# Substitutions in a minibinder against a thioredoxin domain-containing protein

The target was a thioredoxin domain-containing protein from Gammaproteobacteria.

Target sequence: MPPQLGDPAPNWILKQGNGQRVSFYENADKEMAVIVFWATWCPYCKELLPMLNKMKSTSAFNNVKFYALNVWEDGNPEDYLAKQNLDFTLLMRAESVAKRYGVVGTPAVFVVNSDQKITYIRQKGTSNKDVVIAVRKALNQSLNTITKNAAQQKAIN

Starting binder sequence: MEIKGLSKEDLEELDRLAKKVFRLRKKFDEAYVKALNELYRYIDELEEKLDPEEKEKLRKIERKIFKKIFKDLYHDDQ

Folding the sequences together gives this model.
């Protein structure tokens, strides 16, 4: 069964272009994540990534990891991200992870909260503009929950 | 909403035809996902049988297959 909203996001260990390994759950302590499954041959992916990058840079999401999980690639994803100056952690050869996430097309977008639960899944038919709006909403909702819980703890103390 | 020049029957037929398109698209999407998952499972079974060198040859075929599926059948419903 592919994961649904509220489910634990499947863990993964993937390599960057330099061969360095990144473990999702080991890097997830108190951080949220935006996960985008993409390829250089995907026109809508190439529109979406810059839009998400702009949202990231104009918002206070410094404690959010933005992961670009590259799949079924026949081009140069590192070159694309560098030339477009995109501040994403690029992870290579993510086909097995895409299968575990239930990816049925690209771009596929997931937002994961600091408890490693999925809070947003791009639905088929969602425009890139609406994806950006939805991702921002999902990140803000998770931040509001964290802020509310911190205030409740202070009131107890 | 009322539109000059259109009858109630015109609007009802429009709604019926739109609902038919939505229903058929939903059935297509469900069948597509089922077939795609079957393909995923079969590829995993084939890869389990292979040494890394041969697995890489299979992955070249996989890239062509999924590029065709996701790019050529790409209906980002935007």
């Amino acid at each position: 069964m592919p994961p649904q909203l509220g489910d634990p996001a499947p863990n993964w260990i993937l390599k960057q272009g330099n061969g360095q390994r990144v473990s999702f759950y080991e890097n997830a302590d108190k951080e949220m994540a935006v996960i985008v499954f993409w390829a250089t041959w995907c026109p809508y992916c190439k529109e979406l990534l810059p839009m998400l990058n702009k949202m990231k840079s104009t918002s206070a999401f410094n404690n959010v990891k933005f992961y670009a999980l590259n799949v079924w690639e026949d081009g140069n994803p590192e070159d694309y991200l560098a030339k477009q100056n995109l501040d994403f952690t690029l992870l290579m050869r993510a086909e097995s992870v895409a299968k575990r996430y239930g990816v049925v097309g690209t771009p596929a977008v997931f937002v994961v909260n600091s408890d490693q639960k999925i809070t947003y899944i791009r639905q088929k038919g969602t425009s890139n503009k609406d994806v950006v709006i939805a991702v921002r909403k999902a990140l803000n909702q998770s931040l509001n929950t964290i802020t509310k819980n911190a205030a409740q703890q202070k009131a107890i103390n | 909403m009322e539109i000059k020049g259109l009858s109630k029957e015109d609007l009802e037929e429009l709604d019926r035809l739109a609902k038919k398109v939505f229903r058929l698209r939903k059935k297509f999407d469900e069948a597509y996902v089922k077939a795609l998952n079957e393909l995923y499972r079969y590829i995993d079974e084939l890869e389990e049988k292979l040494d890394p060198e041969e697995k890489e040859k299979l992955r070249k075929i996989e890239r062509k297959i999924f590029k065709k599926i996701f790019k050529d059948l790409y209906h980002d419903d935007q």

All structures and changes in binding were predicted by a computational model, and none was measured.

## 1. K67R and K71P

With K67R and K71P in the binder's third helix, predicted affinity decreased sharply. Both lysines had rested against target W41, and K67 had formed a salt bridge with target D74. The variant could not be placed reliably on the target. Arginine preserves the charge whereas proline disrupts helices, so K71P was the likelier cause, although neither substitution was tested alone.

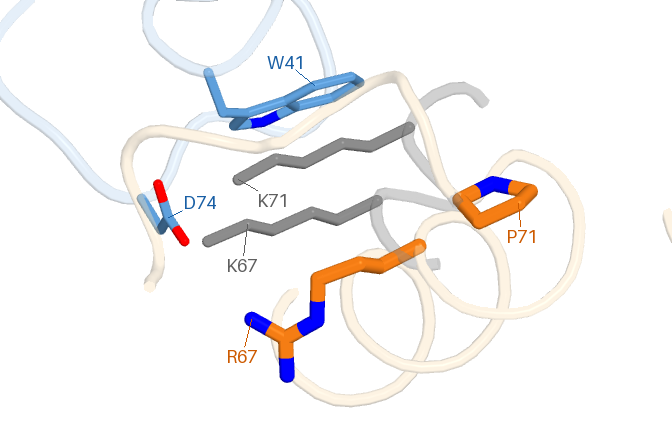
K67R and K71P overlaid on the parent pose near target W41 and D74, with old side chains gray, new ones orange and target residues blue. In every panel, a dashed line is a polar contact in that particular model; the text follows the consensus of the predictions, so the two can differ.

## 2. R25F and R59Y

The variant carrying R25F and R59Y was superior by the score and became the parent sequence. Binder R25, in the first helix, had been close to target K124, and R59, in the third, close to target R93. F25 made no stable contact, while Y59 packed against target R93, and binder D76 gained a hydrogen bond to the target G125 backbone. Relief of repulsion between positive charges may have contributed at either site.

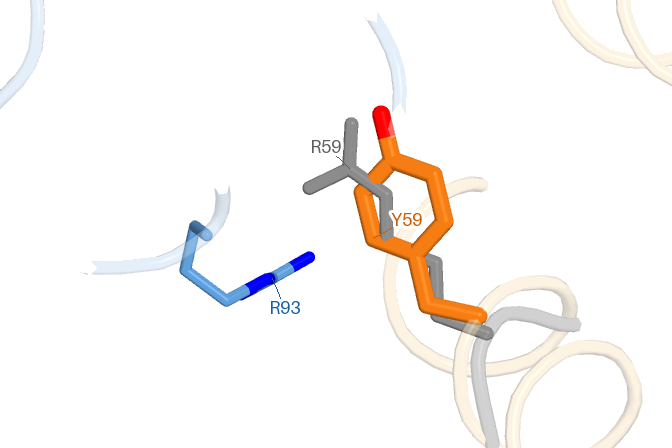
R59Y beside target R93.

## 3. F70L and Q78Y

Together, F70L and Q78Y were predicted to be very harmful. In the third helix, binder F70 had touched target W41, W72, V104 and G105. The terminal Q78 had contacted target Y44 and S127 and hydrogen-bonded to N128. No dependable pose emerged for the variant. Either replacing the broad aromatic ring or losing the terminal amide could have been responsible.

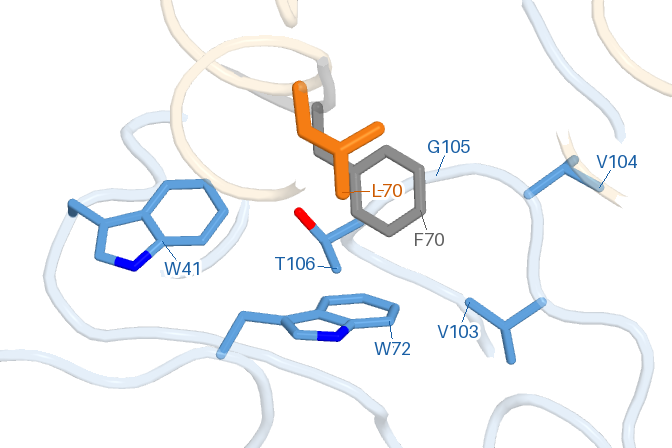
F70L among target W41, W72 and V103 to T106.

## 4. E56Y

E56Y, in the third helix, left predicted affinity essentially unchanged and was not retained. The glutamate had formed a salt bridge with target R93, whereas the tyrosine found no lasting partner. That bridge apparently contributed little, as is common for charge pairs exposed to water.

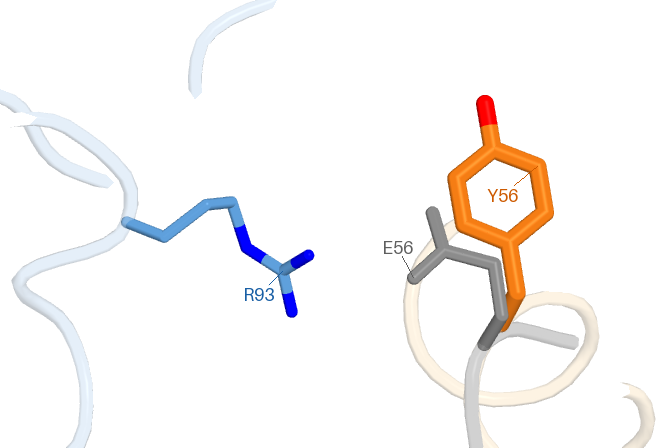
E56Y near target R93.

## 5. K67P and Q78F

By the model, K67P with Q78F made the design less likely to bind. Binder P67 still touched target W41 but could not keep the salt bridge to target D74, and F78 lost the glutamine's contacts. Binder D76 also lost its contacts with target K124 and G125. Missing polar interactions and helix strain from proline were both plausible causes.

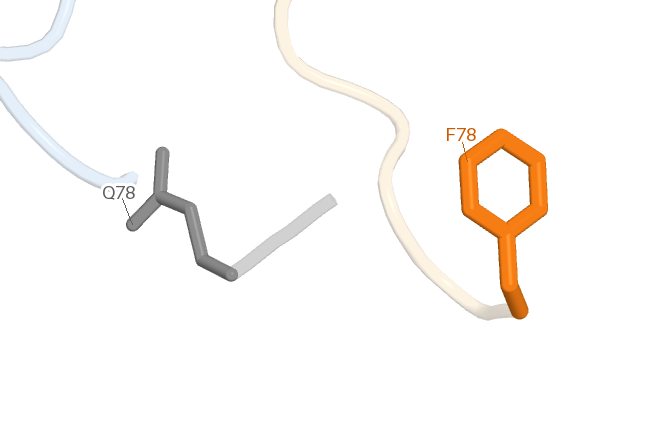
Q78F, with the parent binder overlaid on the new pose and no target residue near enough to show.

## 6. D76L

Predicted affinity increased with D76L, near the end of the third helix, and the substitution was carried forward. The aspartate had formed a salt bridge with target R122, touched K124 and hydrogen-bonded to G125. Leucine packed against target G105, T106, R122 and K124, with a backbone-to-backbone hydrogen bond to G125. Broader nonpolar packing, perhaps involving the aliphatic stems of the target's arginine and lysine, appeared to outweigh the lost charge pair.

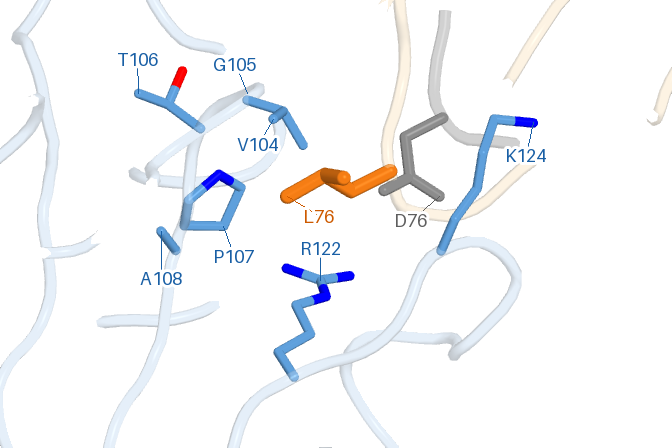
D76L with target V104 to A108, R122 and K124.

## 7. Y74E and D77Y

Combining Y74E and D77Y in the third helix gave a variant inferior to the parent sequence by the score. The positions roughly traded partners: binder residue 74 moved from target K124 to P43 and Y44, and residue 77 from target Y44 to K124. Binder L76 lost its packing against target G105 and T106, which may have cost more than binder E62 gained from new contacts with target W72 and K99.

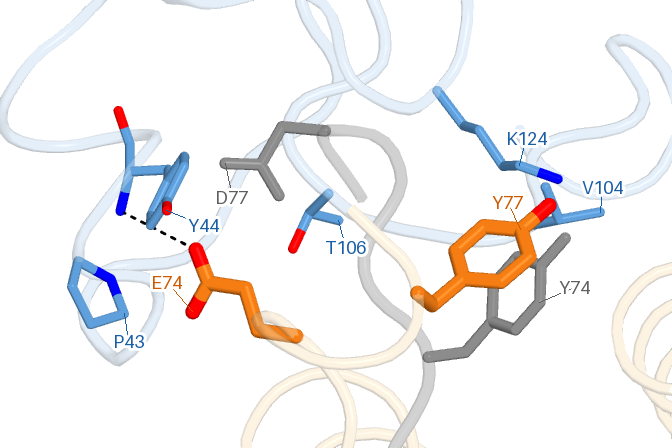
Y74E and D77Y near target P43, Y44 and K124, with the parent binder overlaid on the new pose.

## 8. L36F and D77Y

Pairing L36F with D77Y caused a large decrease in predicted affinity. In the second helix, F36 touched target V104 as leucine had, but neighboring binder V33 lost its own contact there, suggesting crowding by the larger ring. Binder residue 77 again shifted from target Y44 to K124, and binder Y59 lost contacts with target W72 and E73.

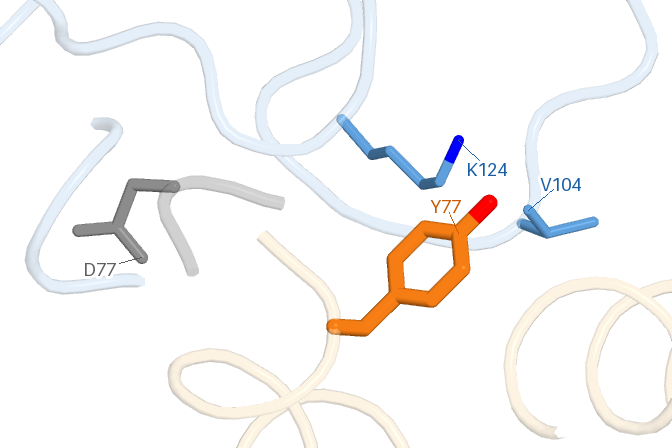
D77Y near target V104 and K124, with the parent binder overlaid on the new pose.

## 9. D77Y

On its own, D77Y was predicted to be harmful. The tyrosine contacted target K124 in place of Y44, while binder Y74 lost target K124 and binder L76 lost target G105 and T106. The added bulk probably disturbed how the end of the helix sat. The penalty was smaller than in variant 8, implying that L36F had added to that loss.

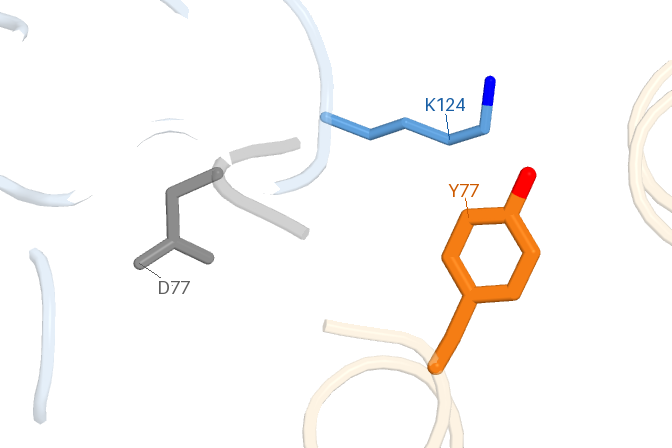
D77Y beside target K124, with the parent binder overlaid on the new pose.

## 10. L36F and Q78N

The model rated the variant with L36F and Q78N far less likely to bind. Binder F36 stayed against target V104, and binder V33 again lost that contact, consistent with crowding. At the binder's terminus, a backbone hydrogen bond to target K124 gave way to packing against target Y44. The recurring pattern pointed toward L36F without excluding a cost from Q78N.

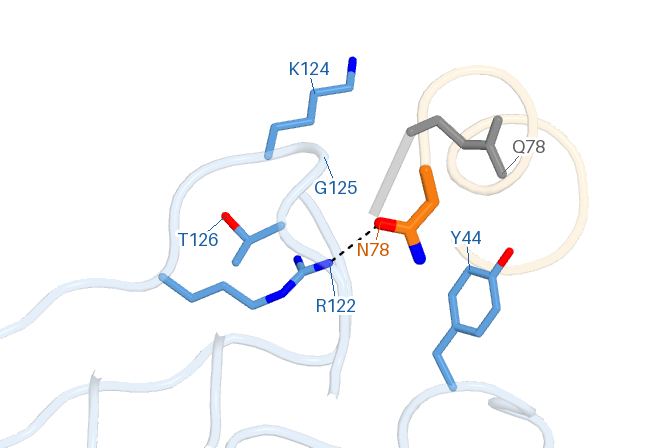
Q78N with target Y44, R122 and K124 to T126.

## 11. R63N and Q78N

Predicted affinity decreased when R63N accompanied Q78N. In the third helix, N63 preserved the arginine's packing against target W72 and its hydrogen bond to the target E73 backbone. N78 only grazed target K124 and G125, without the former hydrogen bond, and binder L76 lost contact with target R122. The contacts suggested a loosened terminus, but neither substitution was isolated.

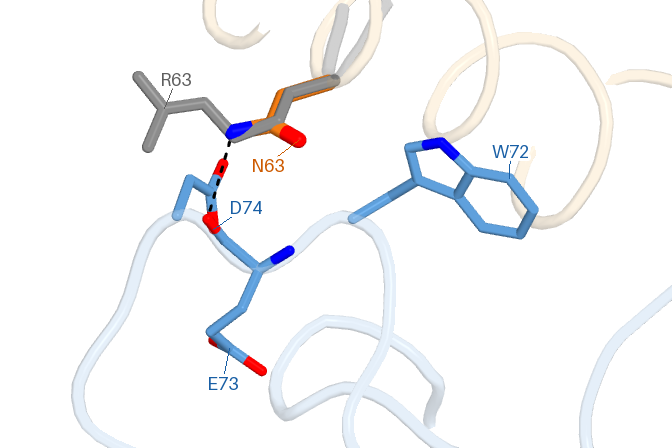
R63N beside target W72, E73 and D74.

## 12. E62I and F70Y

E62I with F70Y was markedly inferior by the score. In the third helix, I62 packed against target W72, which glutamate had only brushed, and Y70 kept the phenylalanine's partners while adding target T106. However, binder Y40 lost both its packing against target W72 and its hydrogen bond to the target V103 backbone. The local gains may thus have come at the expense of the second helix.

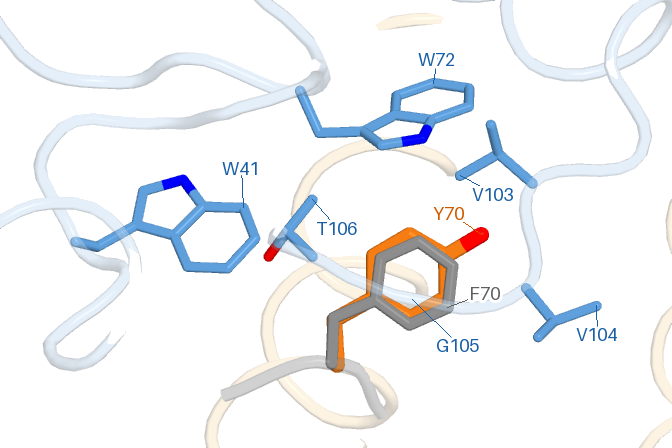
F70Y among target W41, W72 and V103 to T106.

## 13. V33I and F66H

A steep decrease in predicted affinity followed V33I and F66H. Although larger than valine, binder I33 scarcely reached target V104. In the third helix, H66 remained against target W72 and added a hydrogen bond to it, while binder Q78 lost its bond to target K124. A poorer fit at position 33 or a smaller, more polar ring at 66 could have explained the result.

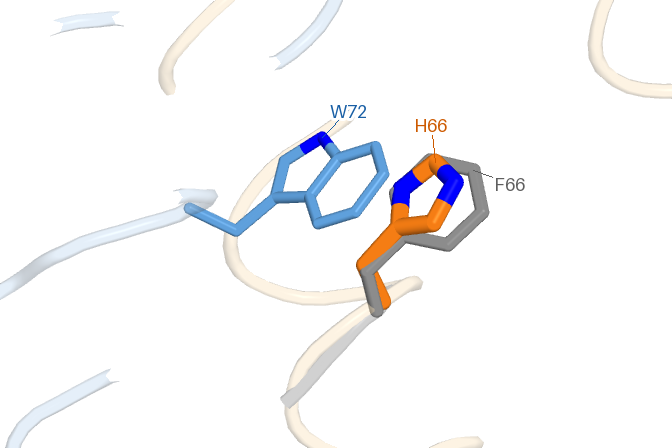
F66H beside target W72.

## 14. F28N and Q78N

F28N and Q78N were jointly predicted to be helpful, and both entered the parent sequence. Binder residue 28, in a loop, had no persistent target contact before or after. N78 packed against target Y44 instead of hydrogen-bonding to K124. Elsewhere, binder F25 reached target K124 and binder E62 engaged target W72, while binder Y59 lost contacts. The contacts did not clearly explain the gain; since Q78N had appeared in two inferior variants, an indirect effect of F28N was possible.

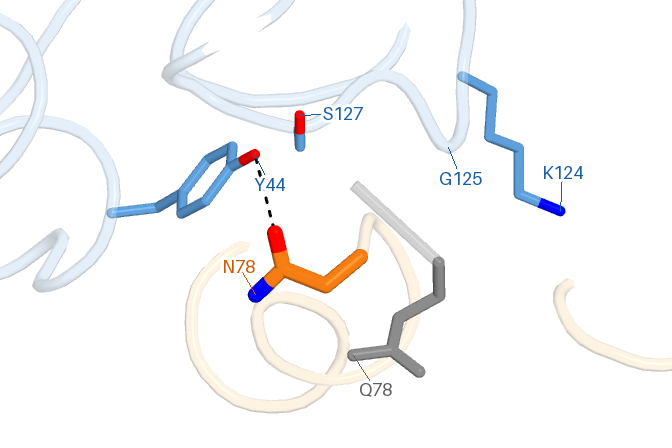
Q78N with target Y44, K124, G125 and S127.

## 15. R63N

Tested alone, R63N was predicted to be harmless but offered no advantage, so the parent sequence was kept. Asparagine retained the packing against target W72 and the hydrogen bond to the target E73 backbone. It gave up packing against E73 but removed a positive charge near target R93, effects that may have canceled.

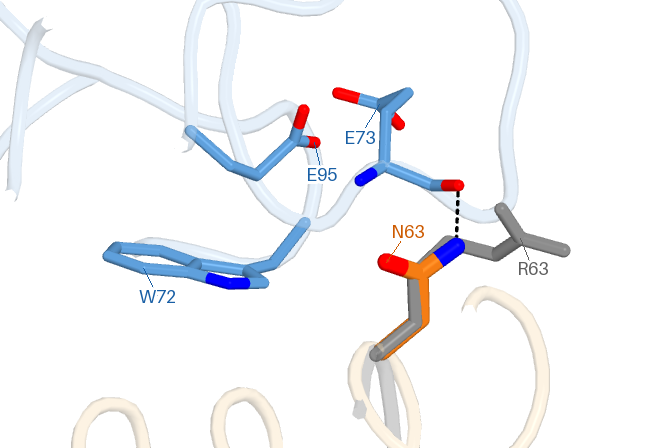
R63N with target W72, E73 and E95.

## 16. K71G and Y74K

K71G and Y74K made binding much less likely, by the model. Binder K71 had lain against target W41, and binder Y74 against target Y44. Neither replacement held a contact, and the binder adopted a different pose. The lost packing and glycine's tendency to destabilize helices may both have contributed.

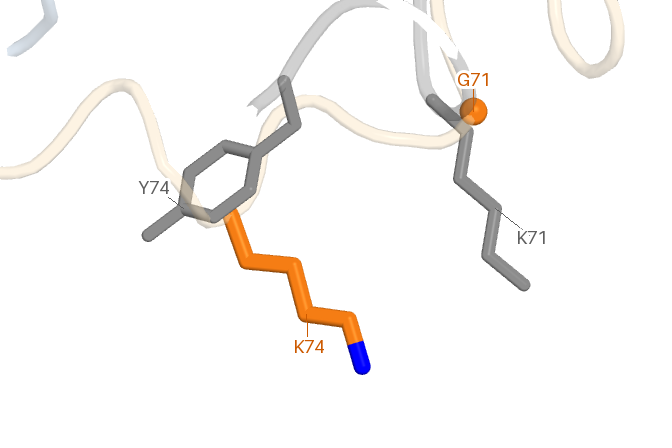
K71G and Y74K, with the parent binder overlaid on the new pose and no target residue near enough to show.

## 17. L36F and R63N

The combination of L36F and R63N was inferior by the score. N63 kept its contacts with target W72 and the E73 backbone, and F36 still touched target V104. Binder V33 again lost V104, and binder E62 lost a salt bridge with target K99. Because R63N alone had been neutral, L36F was the probable cause.

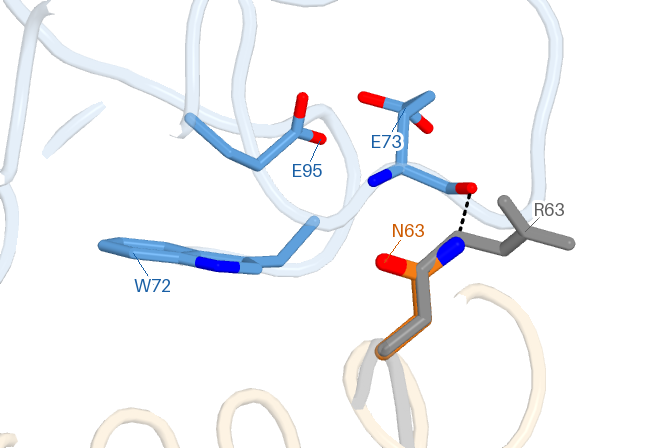
R63N near target W72, E73 and E95.

## The resulting design and what the predictions favored

Variant 14 was the best design, far superior to the starting sequence by the score and with a confidently predicted interface. It carried R25F, F28N, R59Y, D76L and Q78N.

Final binder sequence: MEIKGLSKEDLEELDRLAKKVFRLFKKNDEAYVKALNELYRYIDELEEKLDPEEKEKLYKIERKIFKKIFKDLYHLDN

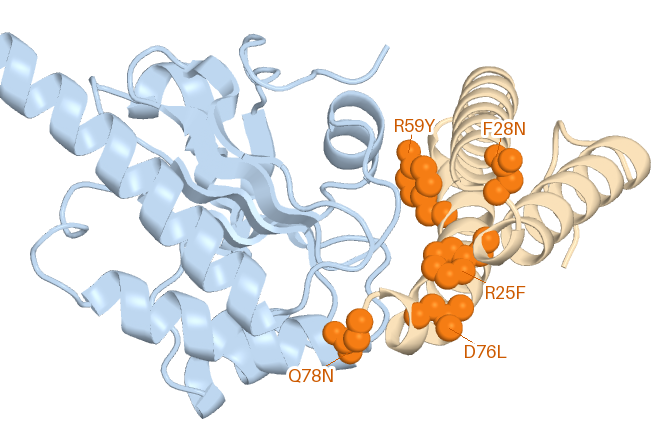
The final complex, with the target pale blue, the binder pale orange and side chains that differ from the start shown as orange spheres.

Near the target's basic residues, the predictions favored uncharged side chains at several binder positions. Aromatic residues at 25 and 59 jointly outperformed arginines near target K124 and R93, and leucine outperformed aspartate at 76, although neither Y59 nor L76 kept a steady contact in the final model. The salt bridge from binder E56 appeared dispensable, and position 63 accepted arginine or asparagine.

At the center, the predictions favored keeping the original packing. Binder Y32, V33 and L36 met target V104, binder Y40, F66 and F70 lay against target W72, and the two tyrosines hydrogen-bonded to the target backbone. Lysines at 67 and 71 rested on target W41, with K67 also pairing with target D74, while binder Y74 and N78 met target Y44.

The predictions disfavored aromatic bulk at binder positions 36 and 77. On the weaker evidence of paired substitutions, they also favored keeping valine at 33, phenylalanine at 66 and 70 and tyrosine at 74, and avoiding proline or glycine within the third helix.